# Refining a minibinder against a peptidyl-prolyl isomerase

The target was a eukaryotic peptidyl-prolyl cis-trans isomerase.

Target sequence: MSRVFFDITQSGSSLGRIEFLLYDKVVPRTAKNFQQLCETKMYKNSKFHRVIKSFMIQGGDYTNHNGTGGRSIYGEKFNDENFDLKHDKPFLLSMANAGRNTNGSQFFITTVNTPHLNGKHVVFGEVTSGMDVVRKIEGTQTDRSDKPLADVIVSDCGNL

Starting binder sequence: MSSFYELVEYFERKLRARGVRSPEDLREYLERDPLAAAELEARAGEPGASAEELFRRLLEVFR

Predicted complex (target, then binder):
């Protein structure tokens, strides 16, 4: 199974490193997309542009930085690979989308159980280290559209 | 967390910040953003309402 990382900064200060385990055996296409975007540094300098306390933190829009953009390694979008894995614990990595079969580069990390997302978003990994960093991001102050008041930036990413 | 009317106010403010100005905008926004729809659905239950009840009240707010 592939392992990747994000280094996180906010206001010029490090919040720490998040490490992920990707479920290549269950969702190989979805896992490869995220791994390759990390390896090729596409997520570097991208933001967690939407943070909803007691729900999830969302990022991966490396083209528009506001939830309207991003693209996959396969093209603009790719199909939902399967829904075999469930949103049954916090710290799962899952694909954000704009409806069925619209996966690009945007993802979210759960901070609670989110079973109502089952069958709608493809779960493809989990946080294995840096859960405290995820909680720091979750706790950041946001505006009324859930955008962090101080940008939360992926300062580096890559393979472990 | 909140009474039903506090929840309606919360979503109204959030949706206006995202550019929702009309019932048509509201429908389009929630259709194109499943995570936003999921938040609304999950939170409607806090005061004992349904997602449909909260959605219909928001439609009235944006008339």
């Amino acid at each position: 199974m592939s392992r990747v990382f994000f280094d996180i900064t906010q206001s010029g200060s490090s919040l720490g490193r998040i490490e992920f385990l990707l479920y290549d055996k269950v969702v190989p296409r979805t896992a490869k997309n995220f791994q390759q975007l990390c390896e090729t540094k596409m997520y570097k300098n991208s933001k967690f542009h939407r943070v909803i306390k007691s729900f999830m933190i969302q990022g991966g829009d490396y083209t528009n930085h506001n939830g309207t953009g991003g693209r996959s390694i396969y093209g603009e979008k790719f199909n939902d690979e399967n829904f075999d894995l469930k949103h049954d614990k916090p710290f799962l990595l899952s694909m954000a989308n704009a409806g069925r079969n619209t996966n690009g580069s945007q993802f979210f990390i759960t901070t609670v159980n989110t079973p109502h997302l089952n069958g709608k978003h493809v779960v493809f990994g989990e946080v294995t280290s840096g859960m405290d960093v995820v909680r720091k991001i979750e706790g950041t102050q946001t505006d009324r559209s859930d955008k962090p008041l101080a940008d939360v930036i992926v300062s580096d990413c890559g393979n472990l | 967390m909140s009474s039903f009317y506090e929840l309606v106010e919360y979503f109204e403010r959030k949706l206006r910040a995202r550019g929702v100005r009309s019932p048509e905008d509201l429908r389009e926004y929630l259709e194109r953003d499943p995570l936003a729809a999921a938040e609304l659905e999950a939170r409607a239950g806090e005061p004992g309402a349904s997602a449909e009840e909260l959605f219909r009240r928001l439609l009235e707010v944006f008339r």

All structures and binding outcomes here were computed, with no affinity measurements behind them.

## Mutant 1

With Arg18Lys, Glu31Phe and Leu35Phe, the binder was predicted to hold the target far more weakly than did the starting design, which remained the incumbent (the best design so far). In binder helix 3, Leu35 had nestled against the target's Phe108, Leu117 and His121. The mutant had no reliable bound pose. A rigid ring may have been too bulky for that site, though the other swaps could also have contributed.

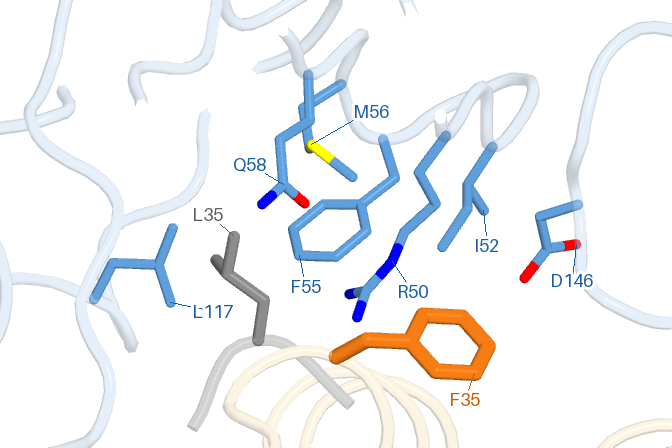
Leu35Phe overlaid on the earlier pose, with the old side chain gray, the new one orange, and target residues including Phe55, Met56 and Leu117 blue. Only one of the repeated predictions is pictured each time, with dashes for its possible hydrogen bonds; the text counts only contacts that most of the models share.

## Mutant 2

Relative to the incumbent, Asp33Glu, Leu35Arg, Glu39Ser and Ala42Val seemed to strongly disfavor complex formation in the model, and were discarded. The binder's Asp33 had formed a salt bridge with target Arg50, and its Glu39 had lain against target Ile52 and Phe55. No convincing complex emerged, plausibly because Arg35 brought a charge to a largely nonpolar site.

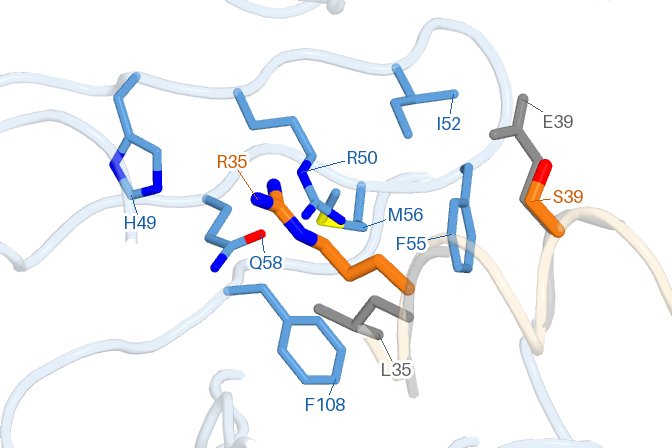
Leu35Arg and Glu39Ser overlaid on the earlier pose, with target Arg50, Ile52, Phe55 and Phe108.

## Mutant 3

In predicted binding, Arg18Tyr, Ala42Gly, Gly45Glu and Pro47Leu made the binder superior to the incumbent. In binder helix 1, Arg18 had held a positive charge near the target's Arg50. Tyr18 instead hydrogen-bonded to the target's Arg50, Asp146 and Ser145 backbone, while still resting against Ser145. Trading repulsion for hydrogen bonds probably helped, although this swap was not tested alone.

In helix 3, Gly42 retained little of alanine's contact with target His116, binder Arg43 gained a hydrogen bond to the backbone of target Lys53, and positions 45 and 47 made no lasting contact. All four swaps were carried forward.

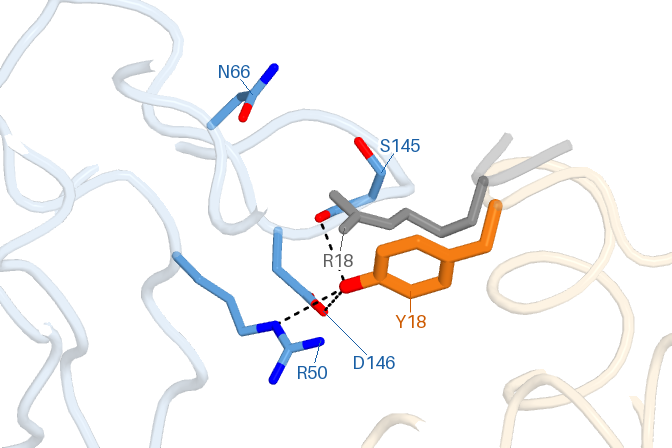
Arg18Tyr with target Arg50, Ser145 and Asp146.

## Mutant 4

Asp33Ser, Leu35Asn and Glu39Gln were predicted to be highly detrimental to binding, so the incumbent stayed. The mutant could not be placed with confidence. Serine lacked the charge to pair with target Arg50, and polar asparagine was presumably a poor substitute for leucine beside target Phe108 and Leu117.

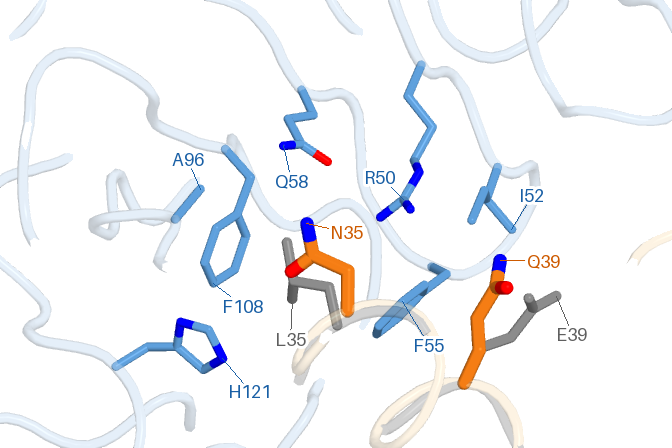
Leu35Asn and Glu39Gln overlaid on the earlier pose, with target Ile52, Phe55, Phe108 and His121.

## Mutant 5

After Lys14Arg, Ala17Ser, Ala38Val and Gly42Ala, computed binding deteriorated sharply, and none was kept. Binder Lys14 had formed a salt bridge with target Asp146, and binder Ala17 had rested on target Arg144 and Ser145. Binder Ala38 had touched target Leu117, with its backbone hydrogen-bonded to target His116. Branched valine may have hindered that close approach, but without a dependable pose the cause stayed uncertain.

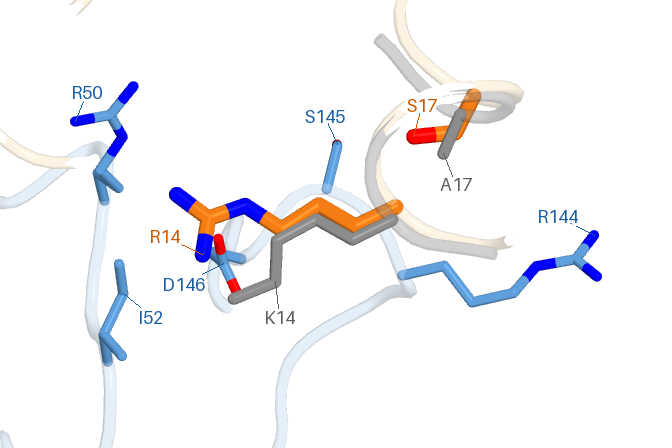
Lys14Arg and Ala17Ser overlaid on the earlier pose, with target Arg144, Ser145 and Asp146.

## Mutant 6

With Ser2Arg, Tyr29Lys and Glu41Ala, the binder was expected to hold the target more tightly, and it became the incumbent. The contacts did not explain the gain. Binder position 2 made no steady contact, Lys29 replaced a glancing touch on target Arg50 with a nearby like charge, and Ala41 gave up glutamate's packing against target His116.

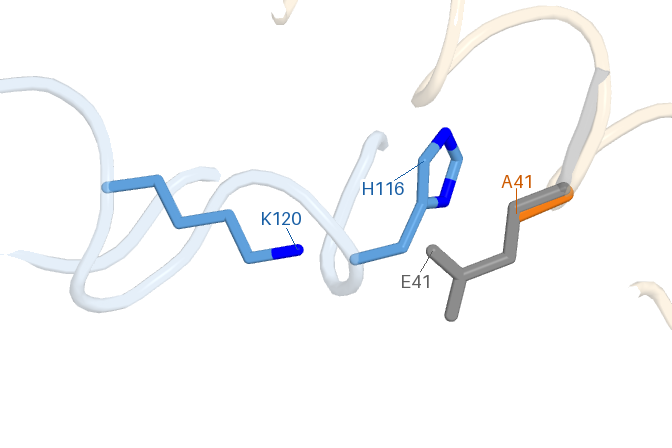
Glu41Ala with target His116 and Lys120.

## Mutant 7

Relative to the incumbent, Glu31Asp, Ala36Ile and Glu39Lys were predicted to strongly disfavor complex formation, and were dropped. Binder positions 31 and 36 still only grazed the target. Lys39 removed a like-charge pairing with target Asp146 and stayed against target Phe55, but no longer packed against target Ile52.

The binder's Lys14 also lost its packing against target Asp146, and its Arg43 lost the bond to target Lys53. These losses apparently outweighed new contacts from helix 1 to target Arg144 and Arg50.

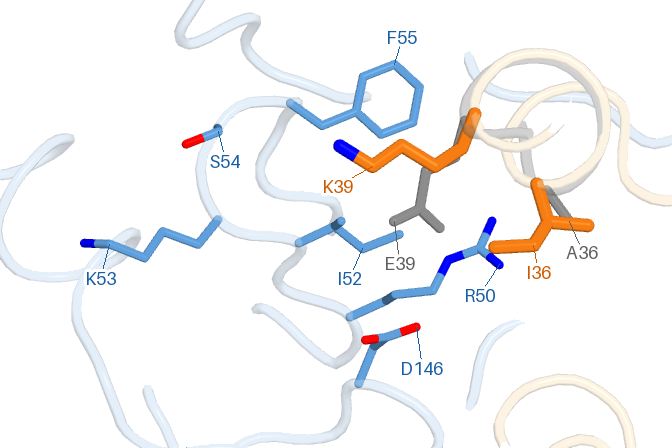
Glu39Lys and Ala36Ile with target Arg50, Ile52, Phe55 and Asp146.

## Mutant 8

In modelled binding, Ala38Asn, Glu39Arg and Arg43His made the binder far inferior to the incumbent, which was retained. No trustworthy pose was found. Asparagine probably suited the nonpolar surface of target Phe55 and Leu117 less well than alanine had, and histidine may have been too short to reach the target's Lys53 backbone.

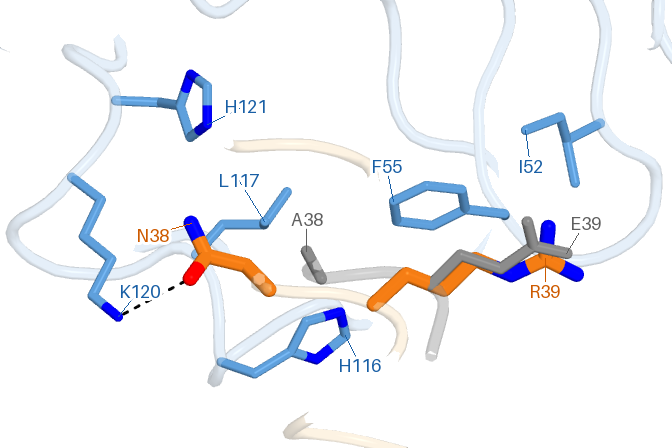
Ala38Asn and Glu39Arg with target Ile52, Phe55, His116 and Leu117.

## Mutant 9

Tyr5Glu, Asp25Glu and Ala41Glu were predicted to be beneficial for binding, and all three passed into a new incumbent. Binder Glu41 restored packing against target His116, while positions 5 and 25 made no steady contact before or after. The longer side chain may have helped, but mutant 6 had improved while losing it, so this contact could not explain both results.

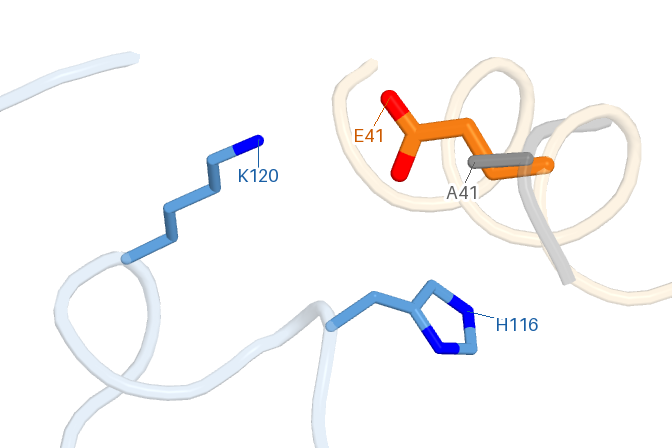
Ala41Glu with target His116 and Lys120.

## Mutant 10

After Glu31Arg, Arg32Ser and Glu41Met, predicted binding remained comparable, and the incumbent stood. In binder helix 2, position 31 still only brushed target Ala98, and position 32 target Asn97 and Ala98, which may explain their tolerance. Methionine lay against target His116 as glutamate had. That histidine lost its hydrogen bond with the binder's Ala38 backbone but gained one with binder Glu45, perhaps in compensation.

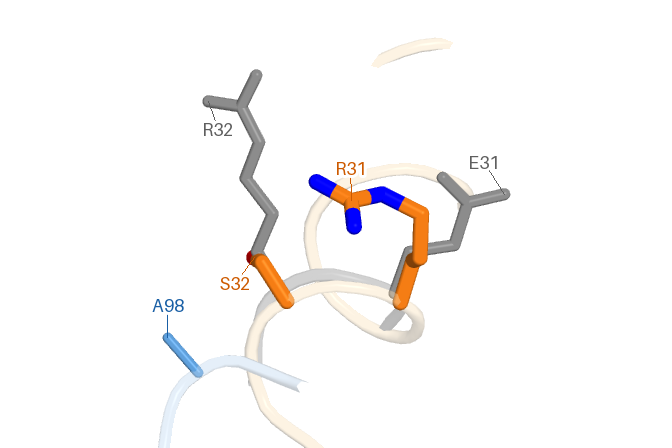
Arg32Ser and Glu31Arg with target Ala98.

## Mutant 11

With Lys14His, Glu39Phe and Glu41Asp, the binder was expected to hold the target much more weakly, and the swaps were rejected. His14 hydrogen-bonded to the target's Asp146 and Arg144 backbone but lacked lysine's salt bridge. Phe39 still contacted target Ile52 and Phe55, whereas the shorter Asp41 lost target His116. Although binder Tyr18 gained contacts, the new interactions seemingly could not replace the lost charge pair and packing.

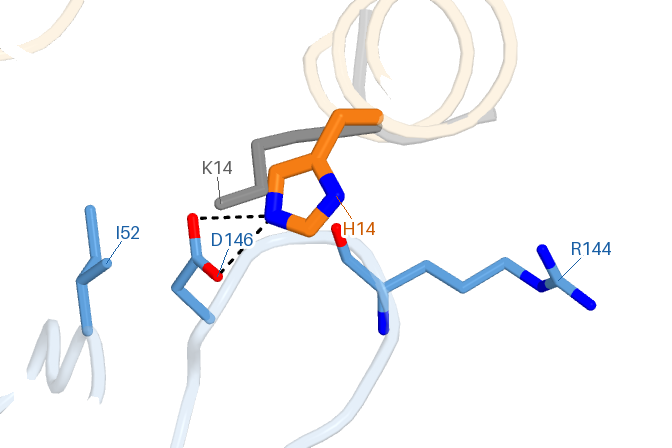
Lys14His with target Ile52, Arg144 and Asp146.

## Mutant 12

Relative to the incumbent, Arg32Val, Leu35Glu and Ala38Phe seemed to greatly disfavor the modelled complex, and were set aside. The binding geometry was unresolved. Burying glutamate near target Phe108 would presumably have meant stripping water from a charge, and phenylalanine may not have fitted where alanine met target Phe55 and Leu117.

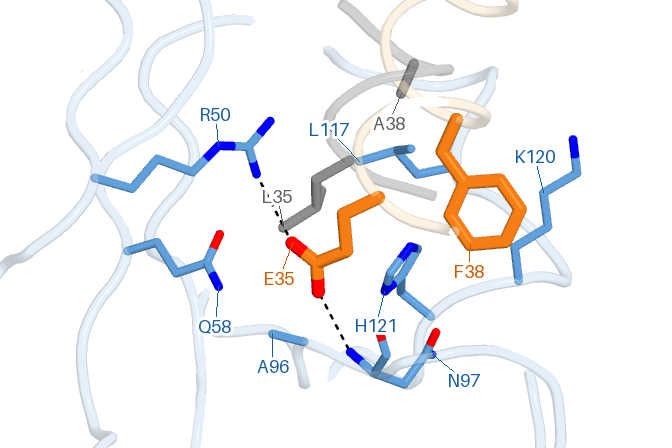
Leu35Glu and Ala38Phe with target Arg50, Gln58, Leu117 and His121.

## Mutant 13

In computed binding, Pro34Arg, Ala38Ile and Glu39Tyr left the binder far inferior to the incumbent, so none was adopted. Pro34 had rested on target Ala98, whereas arginine only skimmed target Leu117, Lys120 and His121. Ile38 contacted target Phe55, His116 and Leu117, but without alanine's backbone hydrogen bond, and Tyr39 remained against target Ile52 and Phe55.

As in mutant 7, binder Lys14 lost its packing and binder Arg43 its hydrogen bond, suggesting that the added bulk had shifted the binder.

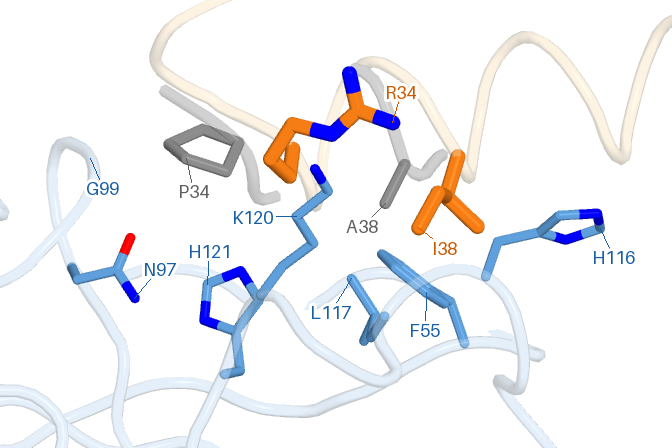
Ala38Ile and Pro34Arg with target Phe55, His116, Leu117 and His121.

## Mutant 14

Tyr18Thr, Gly42His, Arg43Lys and Glu46Asn were predicted to be detrimental to binding, and were not kept. The short Thr18 lost the hydrogen bond to target Asp146 and scarcely reached target Ser145, while Lys43 lost the bond to the target's Lys53 backbone. The binder's Ala38 backbone bond also disappeared, and position 46 still made no steady contact. New contacts, from binder His42 to target Phe55 and binder Glu45 to target His116, may have cushioned the loss.

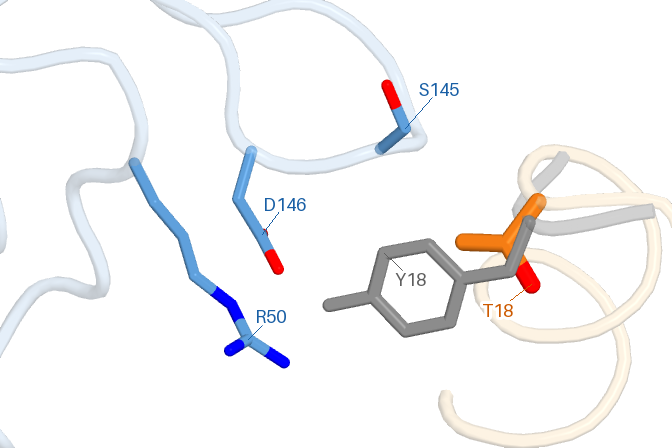
Tyr18Thr with target Arg50, Ser145 and Asp146.

## Mutant 15

After Arg2Ala, Arg32Glu, Pro34Ser and Glu41Asp, modelled binding deteriorated steeply, leaving the incumbent in place. Contacts at binder positions 2, 32 and 41 changed little. Ser34 exchanged proline's packing against target Ala98 for a hydrogen bond to target His121. The binder's Ala38 backbone bond was lost, but mutant 10 had tolerated that. The contacts thus explained little, though proline's rigidity at the start of helix 3 may have mattered.

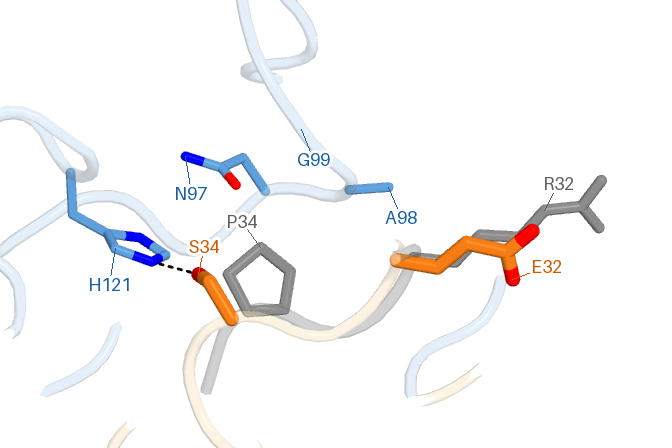
Pro34Ser and Arg32Glu with target Asn97, Ala98, Gly99 and His121.

## Mutant 16

With Lys14Arg, Asp33Phe and Glu41Lys, the binder was predicted to grip the target far more weakly, and the incumbent was unchanged. No reliable pose emerged. Both salt bridges were at stake: phenylalanine had no charge to offer target Arg50, and arginine, although positive, may not have matched lysine's fit against target Asp146.

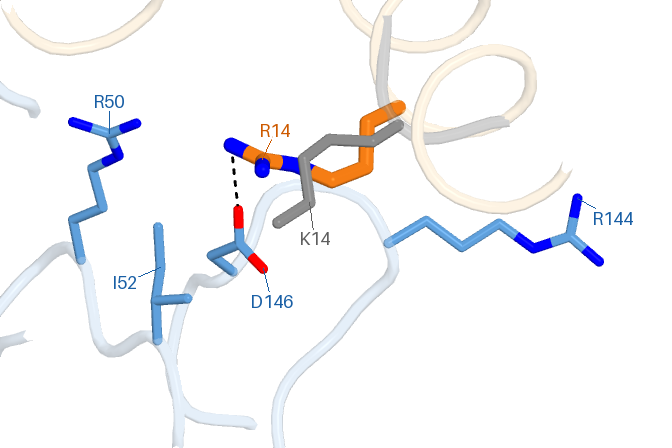
Lys14Arg with target Arg50, Ile52, Arg144 and Asp146.

## Mutant 17

Relative to the incumbent, Lys14Ser, Ala17Asn, Tyr18Phe and Glu46Gln were computed to strongly disfavor complex formation, and were discarded. The mutant's placement was uncertain. Serine lacked lysine's charge and phenylalanine lacked tyrosine's hydroxyl, so target Asp146 probably lost both polar partners. Asparagine may also have crowded target Arg144 and Ser145.

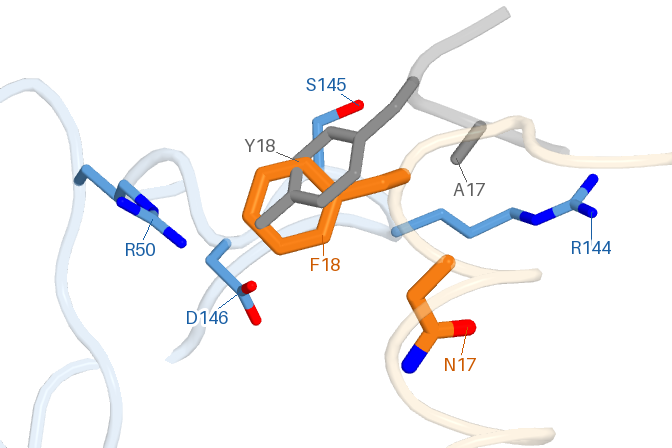
Tyr18Phe and Ala17Asn with target Arg50, Arg144, Ser145 and Asp146.

## The resulting design

Mutant 9 was the best overall, with a confidently modelled interface and far better predicted binding than the starting design. It carried Ser2Arg, Tyr5Glu, Arg18Tyr, Asp25Glu, Tyr29Lys, Ala42Gly, Gly45Glu and Pro47Leu, with position 41 back at its original glutamate.

Final binder sequence: MRSFEELVEYFERKLRAYGVRSPEELREKLERDPLAAAELEGRAEELGASAEELFRRLLEVFR

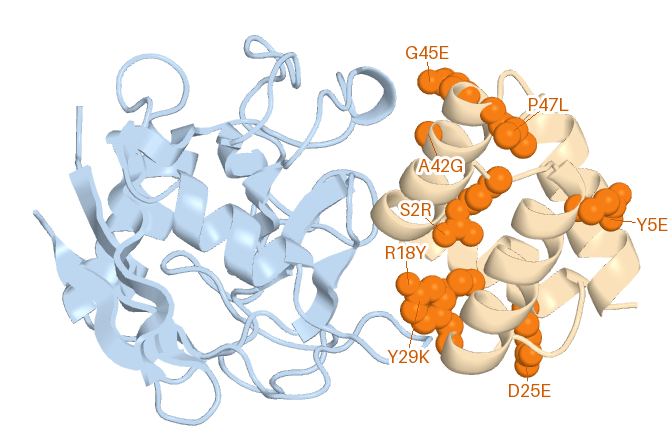
The whole final complex, with the target pale blue, the binder pale orange, and side chains that differ from the start as orange spheres.

## What the predictions favored

Because swaps always came in groups, preferences at single positions remained inferences. In binder helix 3, the predictions favored compact nonpolar side chains: Pro34 on target Ala98, Leu35 against target Phe108, Leu117 and His121, and Ala38 against target Phe55 and Leu117. Binder Glu39, lying across target Ile52 and Phe55, was never successfully replaced, despite a nearby like charge.

Around this patch, they favored specific polar partners. The target's Asp146 was best served by the binder's positive Lys14 and the hydroxyl of its Tyr18, with a small Ala17 alongside. Target Arg50 paired with the binder's acidic Asp33, and the target's Lys53 backbone with the binder's long Arg43. Binder positions 31, 32 and 41 appeared more tolerant.

The predictions argued against charged, polar or aromatic residues at binder position 35, anything larger than alanine at 38, loss of proline at 34, and disturbing either salt bridge, even with a swap that kept the charge.